Engineer: The target is the PTS HPr component phosphorylation site from Eubacteriales: MLKKTYLINLSNINDLQNFVNDLNNMVVSDVDAMVGRYTIDAKSVLGMMSICNKNITVGIHSCSSYDFQCFKNICEKYEVTE

The starting antibody Fv, with heavy (HC) and light (LC) chains each numbered sequentially, is: VH: EVQLVESGGGLVKPGGSLKLSCTASGFTFDDYWMSWVRQTPEKRLEWVAFIDAEGDEIYYPDTVKGRFTISRDNAENTLYLQMSSLKSEDTAIYYCARALSFRITYWGLGTTLTVSS VL: DIQMTQSPSSLSASLGGRVTITCKASQDIEDDLAWYQHKPGKGPRLLIHYADSRRPGIPSRFSGSGSGRDYSFSISNLEPEDVATYYCLQYDDLSSFGAGTKLELK

This is the structural model for those sequences.
């Protein structure tokens, strides 16, 4: 299965909270967040608090097309630019 | 400023080998996928390899699979393409490319490979 | 493999005019489409991604639209610097480039 990931930046706590809330509300499948060699649950506010204002890679586990589209739409809001 | 600088192009006979290098600067190299994309003499663009940020997932089209090897050295911010069993249809300008998954976000200036007897 | 059919292969237009280039995918690509400008001696430059989203620093006279399988790219108020070859790329499943469109000014 092709790995479908996005490189994002959550530049402040509000963006982080909104991202995590959107995932919990709209995405059924598990989502990993990766910084370097660390992998954390992208749906966990506590886990995600340590990575604010860093570039992170997020990836969704095996999922339906609908679930992936929701994940994609959420990630695009925070995708790194430049 | 993002910079991708390719080197190692040249003239090679059919059946020969050549290794291309690309030095990256101006961005966090190990955040991004990387790719080699070539432009043929007919002005068509073709990807020839993708490699993910960690070097764990690697992709080749059938046209080069088994002959080309992409690799990266994240400590040196360097991307490589080892090419072997070269054919005349491999003649092209080869671009180092930065990617987010399969979308190319930035391209180098290119290095030319000519495969001719 | 997803095939991209780009048209036209070349076109010629006047300064200040408008041109439109199209790409058609062999299947729905979910707006995962990019447009690049390529000038000789340089690497291609990403202009638009996600079908209609301009990259920072790209003038508004460049625009993209479309959905599903059918996508369009337009340049308005043509300037001499727009002489280039333009390519689409789908990135929904691997990557596939269109064949390119060479733009010349009269």
């Amino acid at each position: 299965m092709l790995k479908k990931t996005y490189l994002i930046n959550l530049s402040n706590i509000n963006d982080l909270q909104n991202f995590v809330n959107d995932l919990n509300n709209m995405v059924v499948s598990d989502v990993d967040a990766m910084v370097g060699r660390y992998t954390i649950d992208a749906k966990s506010v506590l886990g995600m608090m340590s990575i604010c204002n860093k570039n992170i890679t997020v990836g969704i586990h095996s999922c339906s097309s609908y679930d992936f589209q929701c994940f994609k739409n959420i990630c695009e809001k925070y995708e790194v630019t430049e | 400023e993002v910079q991708l600088v390719e080197s190692g192009g040249g003239l090679v006979k059919p059946g020969g080998s050549l290794k291309l290098s690309c030095t990256a600067s101006g961005f966090t190299f190990d955040d991004y996928w990387m790719s080699w994309v070539r432009q043929t003499p007919e002005k068509r663009l073709e990807w020839v390899a993708f490699i993910d940020a960690e070097g764990d997932e690697i992709y080749y089209p059938d046209t080069v699979k088994g002959r080309f090897t992409i690799s990266r050295d994240n400590a040196e911010n360097t991307l490589y393409l080892q090419m072997s069993s070269l054919k005349s249809e491999d003649t092209a300008i080869y671009y180092c490319a930065r990617a987010l998954s399969f979308r190319i976000t930035y391209w180098g200036l290119g290095t030319t490979l000519t495969v001719s007897s | 493999d997803i095939q991209m059919t780009q048209s036209p292969s070349s076109l010629s237009a006047s300064l200040g005019g408008r041109v439109t280039i199209t790409c058609k995918a062999s299947q729905d690509i979910e707006d995962d489409l990019a447009w690049y400008q390529h000038k000789p001696g340089k690497g291609p430059r990403l202009l638009i991604h996600y079908a209609d989203s301009r990259r920072p620093g790209i003038p508004s006279r460049f625009s993209g639209s479309g959905s599903g399988r059918d996508y369009s790219f337009s340049i308005s108020n043509l300037e001499p610097e727009d002489v280039a070859t333009y390519y689409c790329l789908q990135y929904d499943d691997l990557s596939s480039f269109g064949a390119g469109t060479k733009l010349e000014l009269k």

Analyst: All structures and binding outcomes here are computed predictions, not measurements.

Engineer: What happens when HC leucine 100 goes to serine?

Analyst: The predicted effect is strongly negative. In CDR-H3, Leu100 packs against target Leu7 and Glu79, and the mutant has no reliable pose. Serine is probably too small and polar to replace that packing.

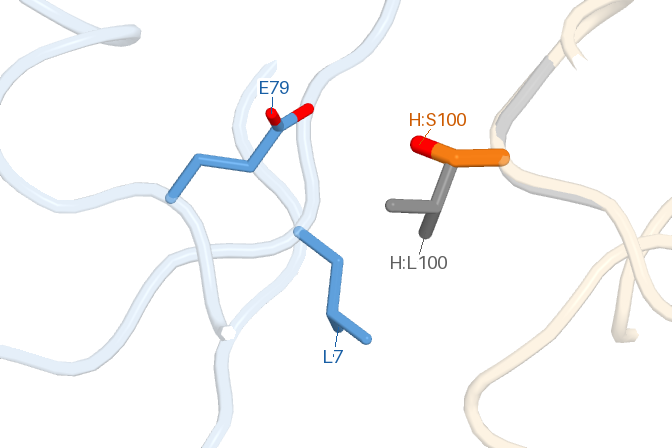
HC leucine 100 to serine on the earlier pose, near target Leu7 and Glu79, with old side chains gray, new orange and target residues blue. These views use one predicted model apiece and draw its polar contacts as dashes; only those that persist from model to model count as bonds in the text.

Engineer: And LC glutamate 30 to tyrosine with LC aspartate 92 to tyrosine?

Analyst: That ranks better and becomes the best design so far. Tyr30 in CDR-L1 keeps the backbone hydrogen bond to target Lys72 and adds packing on Gln69. Position 92 in CDR-L3, which only grazed target Lys4, now forms a backbone hydrogen bond with it, packs on Phe68 and hydrogen-bonds to Gln69. The rings plausibly cover this helix better, though their contributions can't be separated.

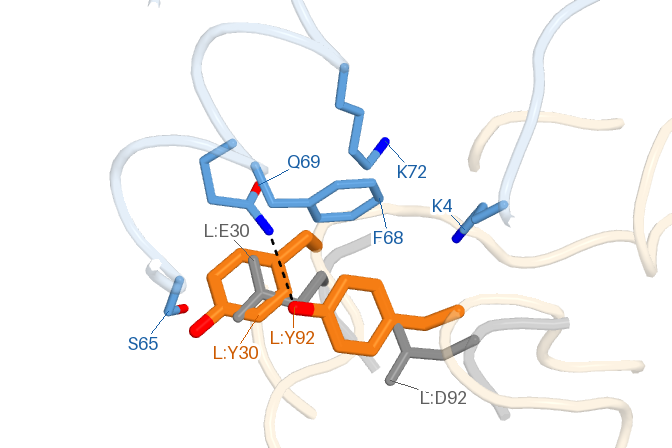
LC glutamate 30 and aspartate 92 to tyrosine, near target Lys4, Phe68, Gln69 and Lys72.

Engineer: What about HC arginine 98 to glycine with LC tyrosine 92 to aspartate?

Analyst: Computed binding drops sharply, leaving no dependable pose. The pair removes both the new ring and the salt bridge from Arg98 in CDR-H3 to target Glu82, so either could be responsible.

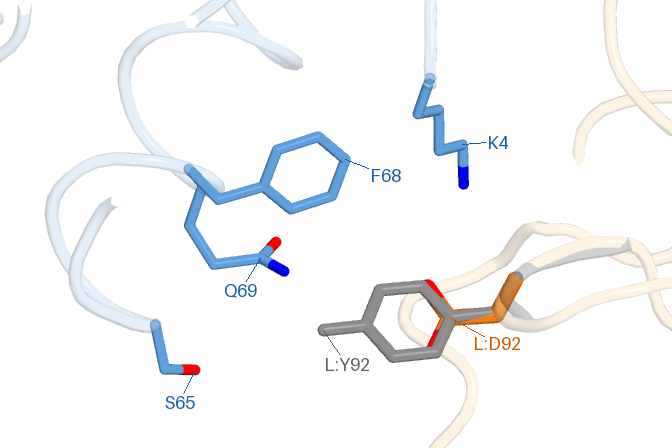
LC tyrosine 92 to aspartate on the earlier pose, near target Lys4, Phe68 and Gln69.

Engineer: And HC arginine 98 to alanine, alone?

Analyst: It scores far below the best design so far, with no trustworthy pose. Alanine cannot pair with target Glu82, which suggests that the arginine's charge and reach matter.

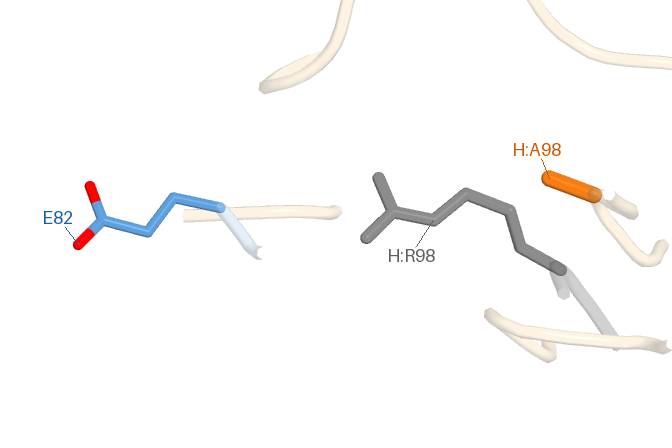
HC arginine 98 to alanine, near target Glu82.

Engineer: In CDR-H1, how do HC aspartate 31 to serine and tyrosine 32 to leucine fare?

Analyst: They give a large predicted loss. Both original residues pack on target Leu7, and Asp31 also hydrogen-bonds to Asn55. The mutant's placement is uncertain; the smaller side chains may leave Leu7 poorly covered.

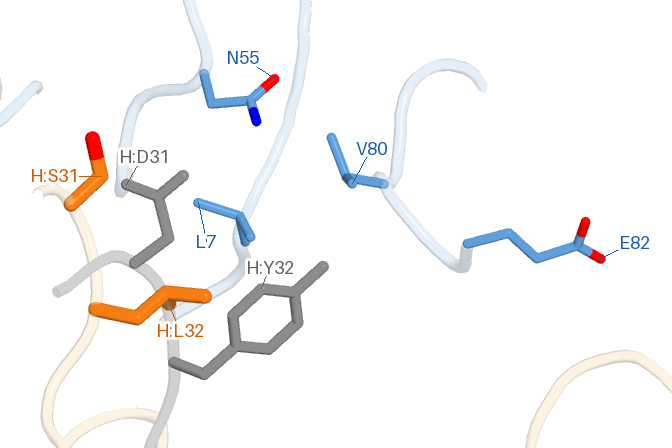
HC aspartate 31 to serine and tyrosine 32 to leucine, near target Leu7 and Asn55.

Engineer: What of LC tyrosine 91 to arginine with tyrosine 92 to leucine?

Analyst: This ranks far worse and yields no credible pose. Tyr91 has no stable target contact, but may support CDR-L3. Leucine at 92 cannot reproduce the side-chain hydrogen bond to target Gln69. Neither mutation is isolated.

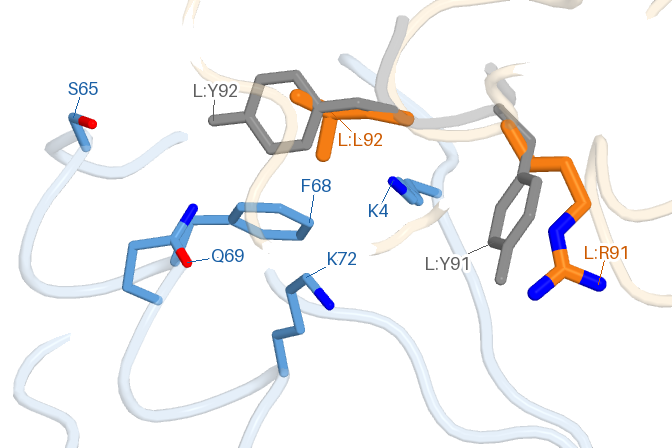
LC tyrosine 91 to arginine and tyrosine 92 to leucine on the earlier pose, near target Lys4, Phe68 and Gln69.

Engineer: Next, HC tryptophan 33 to tyrosine with HC arginine 103 to valine?

Analyst: The predicted effect is heavily negative, and the pose unresolved. Trp33 in CDR-H1 only brushes target Lys3 and Thr5, while Arg103 in CDR-H3 forms a salt bridge with Glu79. Losing that bridge is a plausible cause, though the ring change may contribute.

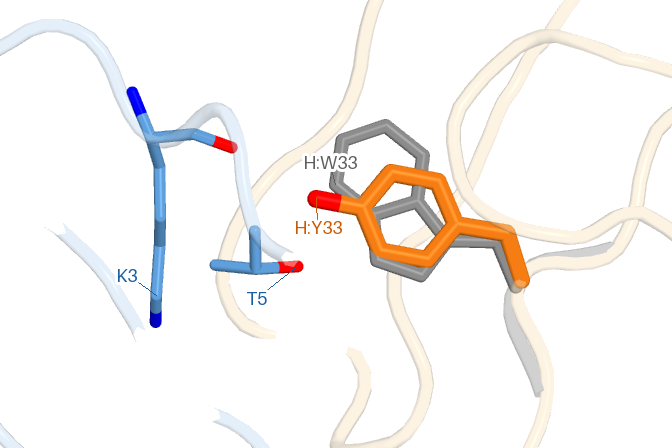
HC tryptophan 33 to tyrosine on the earlier pose, near target Lys3 and Thr5.

Engineer: How about LC aspartate 32 to tryptophan?

Analyst: Computed binding goes far down. Asp32 in CDR-L1 pairs with target Lys72, despite lying near the like-charged Glu76. Tryptophan gives no reliable pose, perhaps because it trades that salt bridge for bulk.

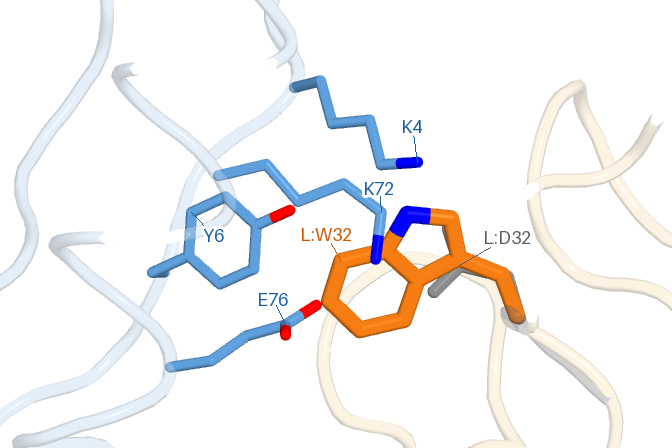
LC aspartate 32 to tryptophan on the earlier pose, near target Lys72 and Glu76.

Engineer: And LC aspartate 32 to glutamate with LC tyrosine 92 to aspartate?

Analyst: That also scores far below the best design so far. Glu32 hydrogen-bonds to target Tyr6 and only packs on Lys72, while both new acids form salt bridges with Lys4. Position 92 loses target Phe68 and Gln69. The new charge pairs apparently cannot replace the helix contacts.

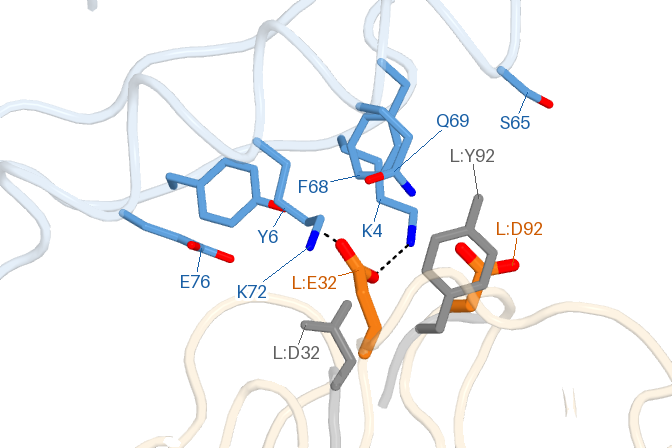
LC aspartate 32 to glutamate and tyrosine 92 to aspartate, near target Lys4, Tyr6, Phe68, Gln69 and Lys72.

Engineer: What about HC serine 101 to threonine with LC tyrosine 50 to aspartate?

Analyst: A steep predicted loss follows, with no settled pose. Ser101 in CDR-H3 scarcely reaches target Thr5, whereas Tyr50 in CDR-L2 packs on Glu76 and Glu79 and hydrogen-bonds to the latter. Aspartate could be repelled there, or threonine could crowd its loop; this pair cannot tell us which.

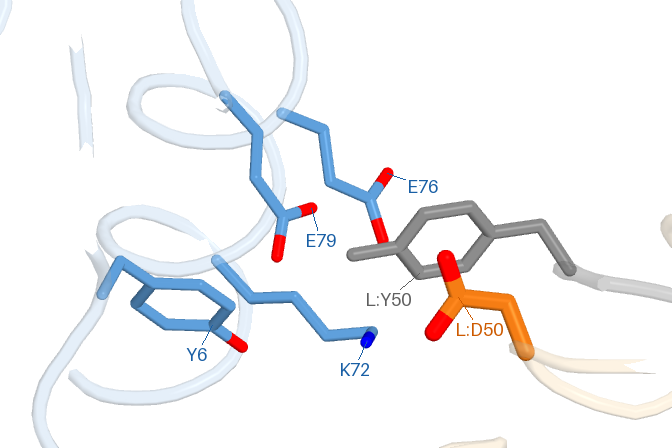
LC tyrosine 50 to aspartate, near target Glu76 and Glu79.

Engineer: And HC glutamate 54 to glutamine?

Analyst: The predicted effect is positive, so it is carried forward. In CDR-H2, Glu54 just skims target Gly36 and Arg37, while Gln54 packs on Gly36. A neutral side chain may settle more easily against this loop. The gain comes despite LC Arg55 losing its salt bridge to target Glu82.

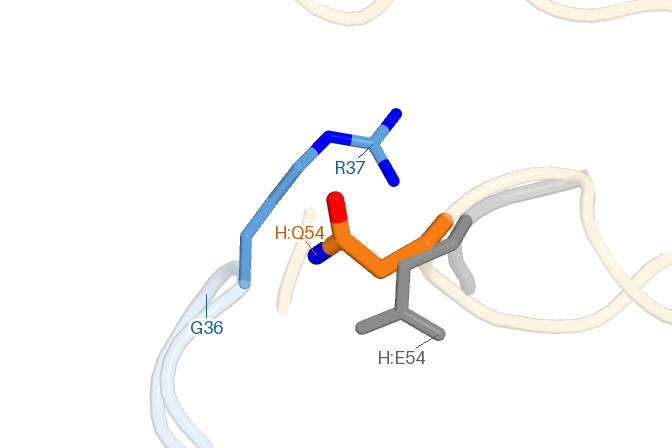
HC glutamate 54 to glutamine, near target Gly36 and Arg37.

Engineer: Then HC glutamine 54 to leucine with LC tyrosine 50 to aspartate?

Analyst: It ranks about the same, and neither mutation is kept. Leu54 packs on target Arg37 as well as Gly36. Asp50 gives up the tyrosine's contacts and lies near the like charges of target Glu76 and Glu79, but bridges to Lys72. So aspartate is tolerated in this combination, possibly through offsetting effects.

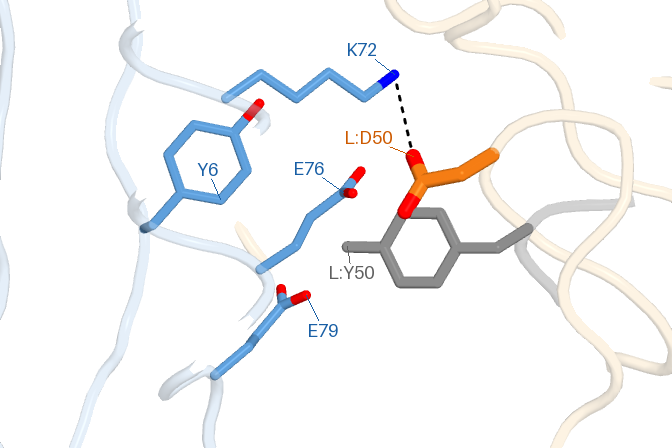
LC tyrosine 50 to aspartate, near target Lys72, Glu76 and Glu79.

Engineer: What does HC arginine 103 to histidine do?

Analyst: It ranks much worse, with no convincing pose. Histidine is shorter and mostly uncharged, so it probably cannot sustain the salt bridge to target Glu79.

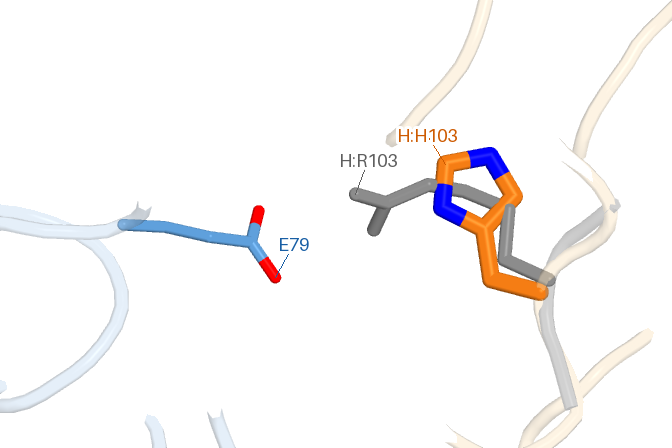
HC arginine 103 to histidine on the earlier pose, near target Glu79.

Engineer: And HC alanine 99 to leucine with isoleucine 104 to proline?

Analyst: Computed binding goes up, and both are kept. Neither CDR-H3 position holds a target contact before or after, so the effect may come through loop shape. HC Ser101 gains a hydrogen bond and LC Asp32 a salt bridge to target Lys4. LC Arg55 regains target Glu82, while HC Asp31 leaves Leu7.

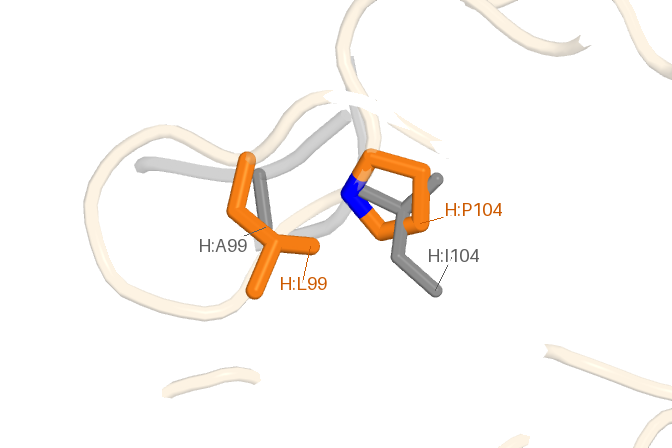
HC alanine 99 to leucine and isoleucine 104 to proline.

Engineer: How about HC tyrosine 106 to methionine with LC leucine 94 to arginine?

Analyst: This is a predicted gain, and both are retained. Position 106 in CDR-H3 only grazes target Glu82 either way. Position 94 in CDR-L3, previously without a stable contact, now packs on target Leu2. HC Tyr59 and Phe102 join it there as LC Tyr92 and Asp93 lose that packing. Better enclosure of Leu2 may explain the gain, but neither mutation is isolated.

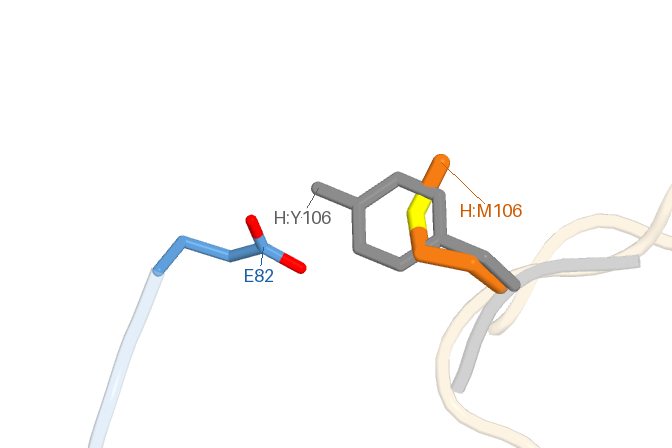
HC tyrosine 106 to methionine, near target Glu82.

Engineer: Which design is best overall?

Analyst: That one, which ranks far better than the start and has a confidently predicted interface. It carries HC Gln54, Leu99, Pro104 and Met106, and LC Tyr30, Tyr92 and Arg94: VH: EVQLVESGGGLVKPGGSLKLSCTASGFTFDDYWMSWVRQTPEKRLEWVAFIDAQGDEIYYPDTVKGRFTISRDNAENTLYLQMSSLKSEDTAIYYCARLLSFRPTMWGLGTTLTVSS VL: DIQMTQSPSSLSASLGGRVTITCKASQDIYDDLAWYQHKPGKGPRLLIHYADSRRPGIPSRFSGSGSGRDYSFSISNLEPEDVATYYCLQYYDRSSFGAGTKLELK

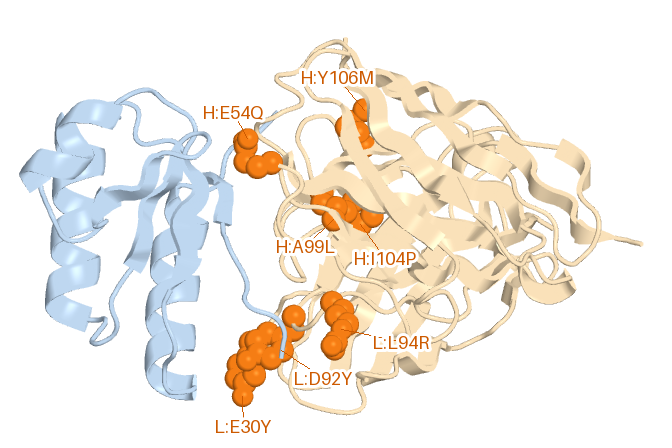
The final complex, target pale blue and binder pale orange, with changed side chains as orange spheres.

Engineer: What does this target want from a binder?

Analyst: The predictions favor arginines at HC 98 and 103 for target Glu82 and Glu79, a hydrophobic side chain at HC 100 against Leu7, and aspartate at LC 32 between Lys4 and Lys72. They also favor tyrosines at LC 30 and 92 along the target's Phe68 to Lys72 stretch, a neutral residue at HC 54, and probably close packing around target Leu2. They argue against replacing those arginines, making HC 100 small and polar, shrinking HC 31 and 32 together, putting a bulky ring at LC 32, or trading helix contacts for extra salt bridges to target Lys4.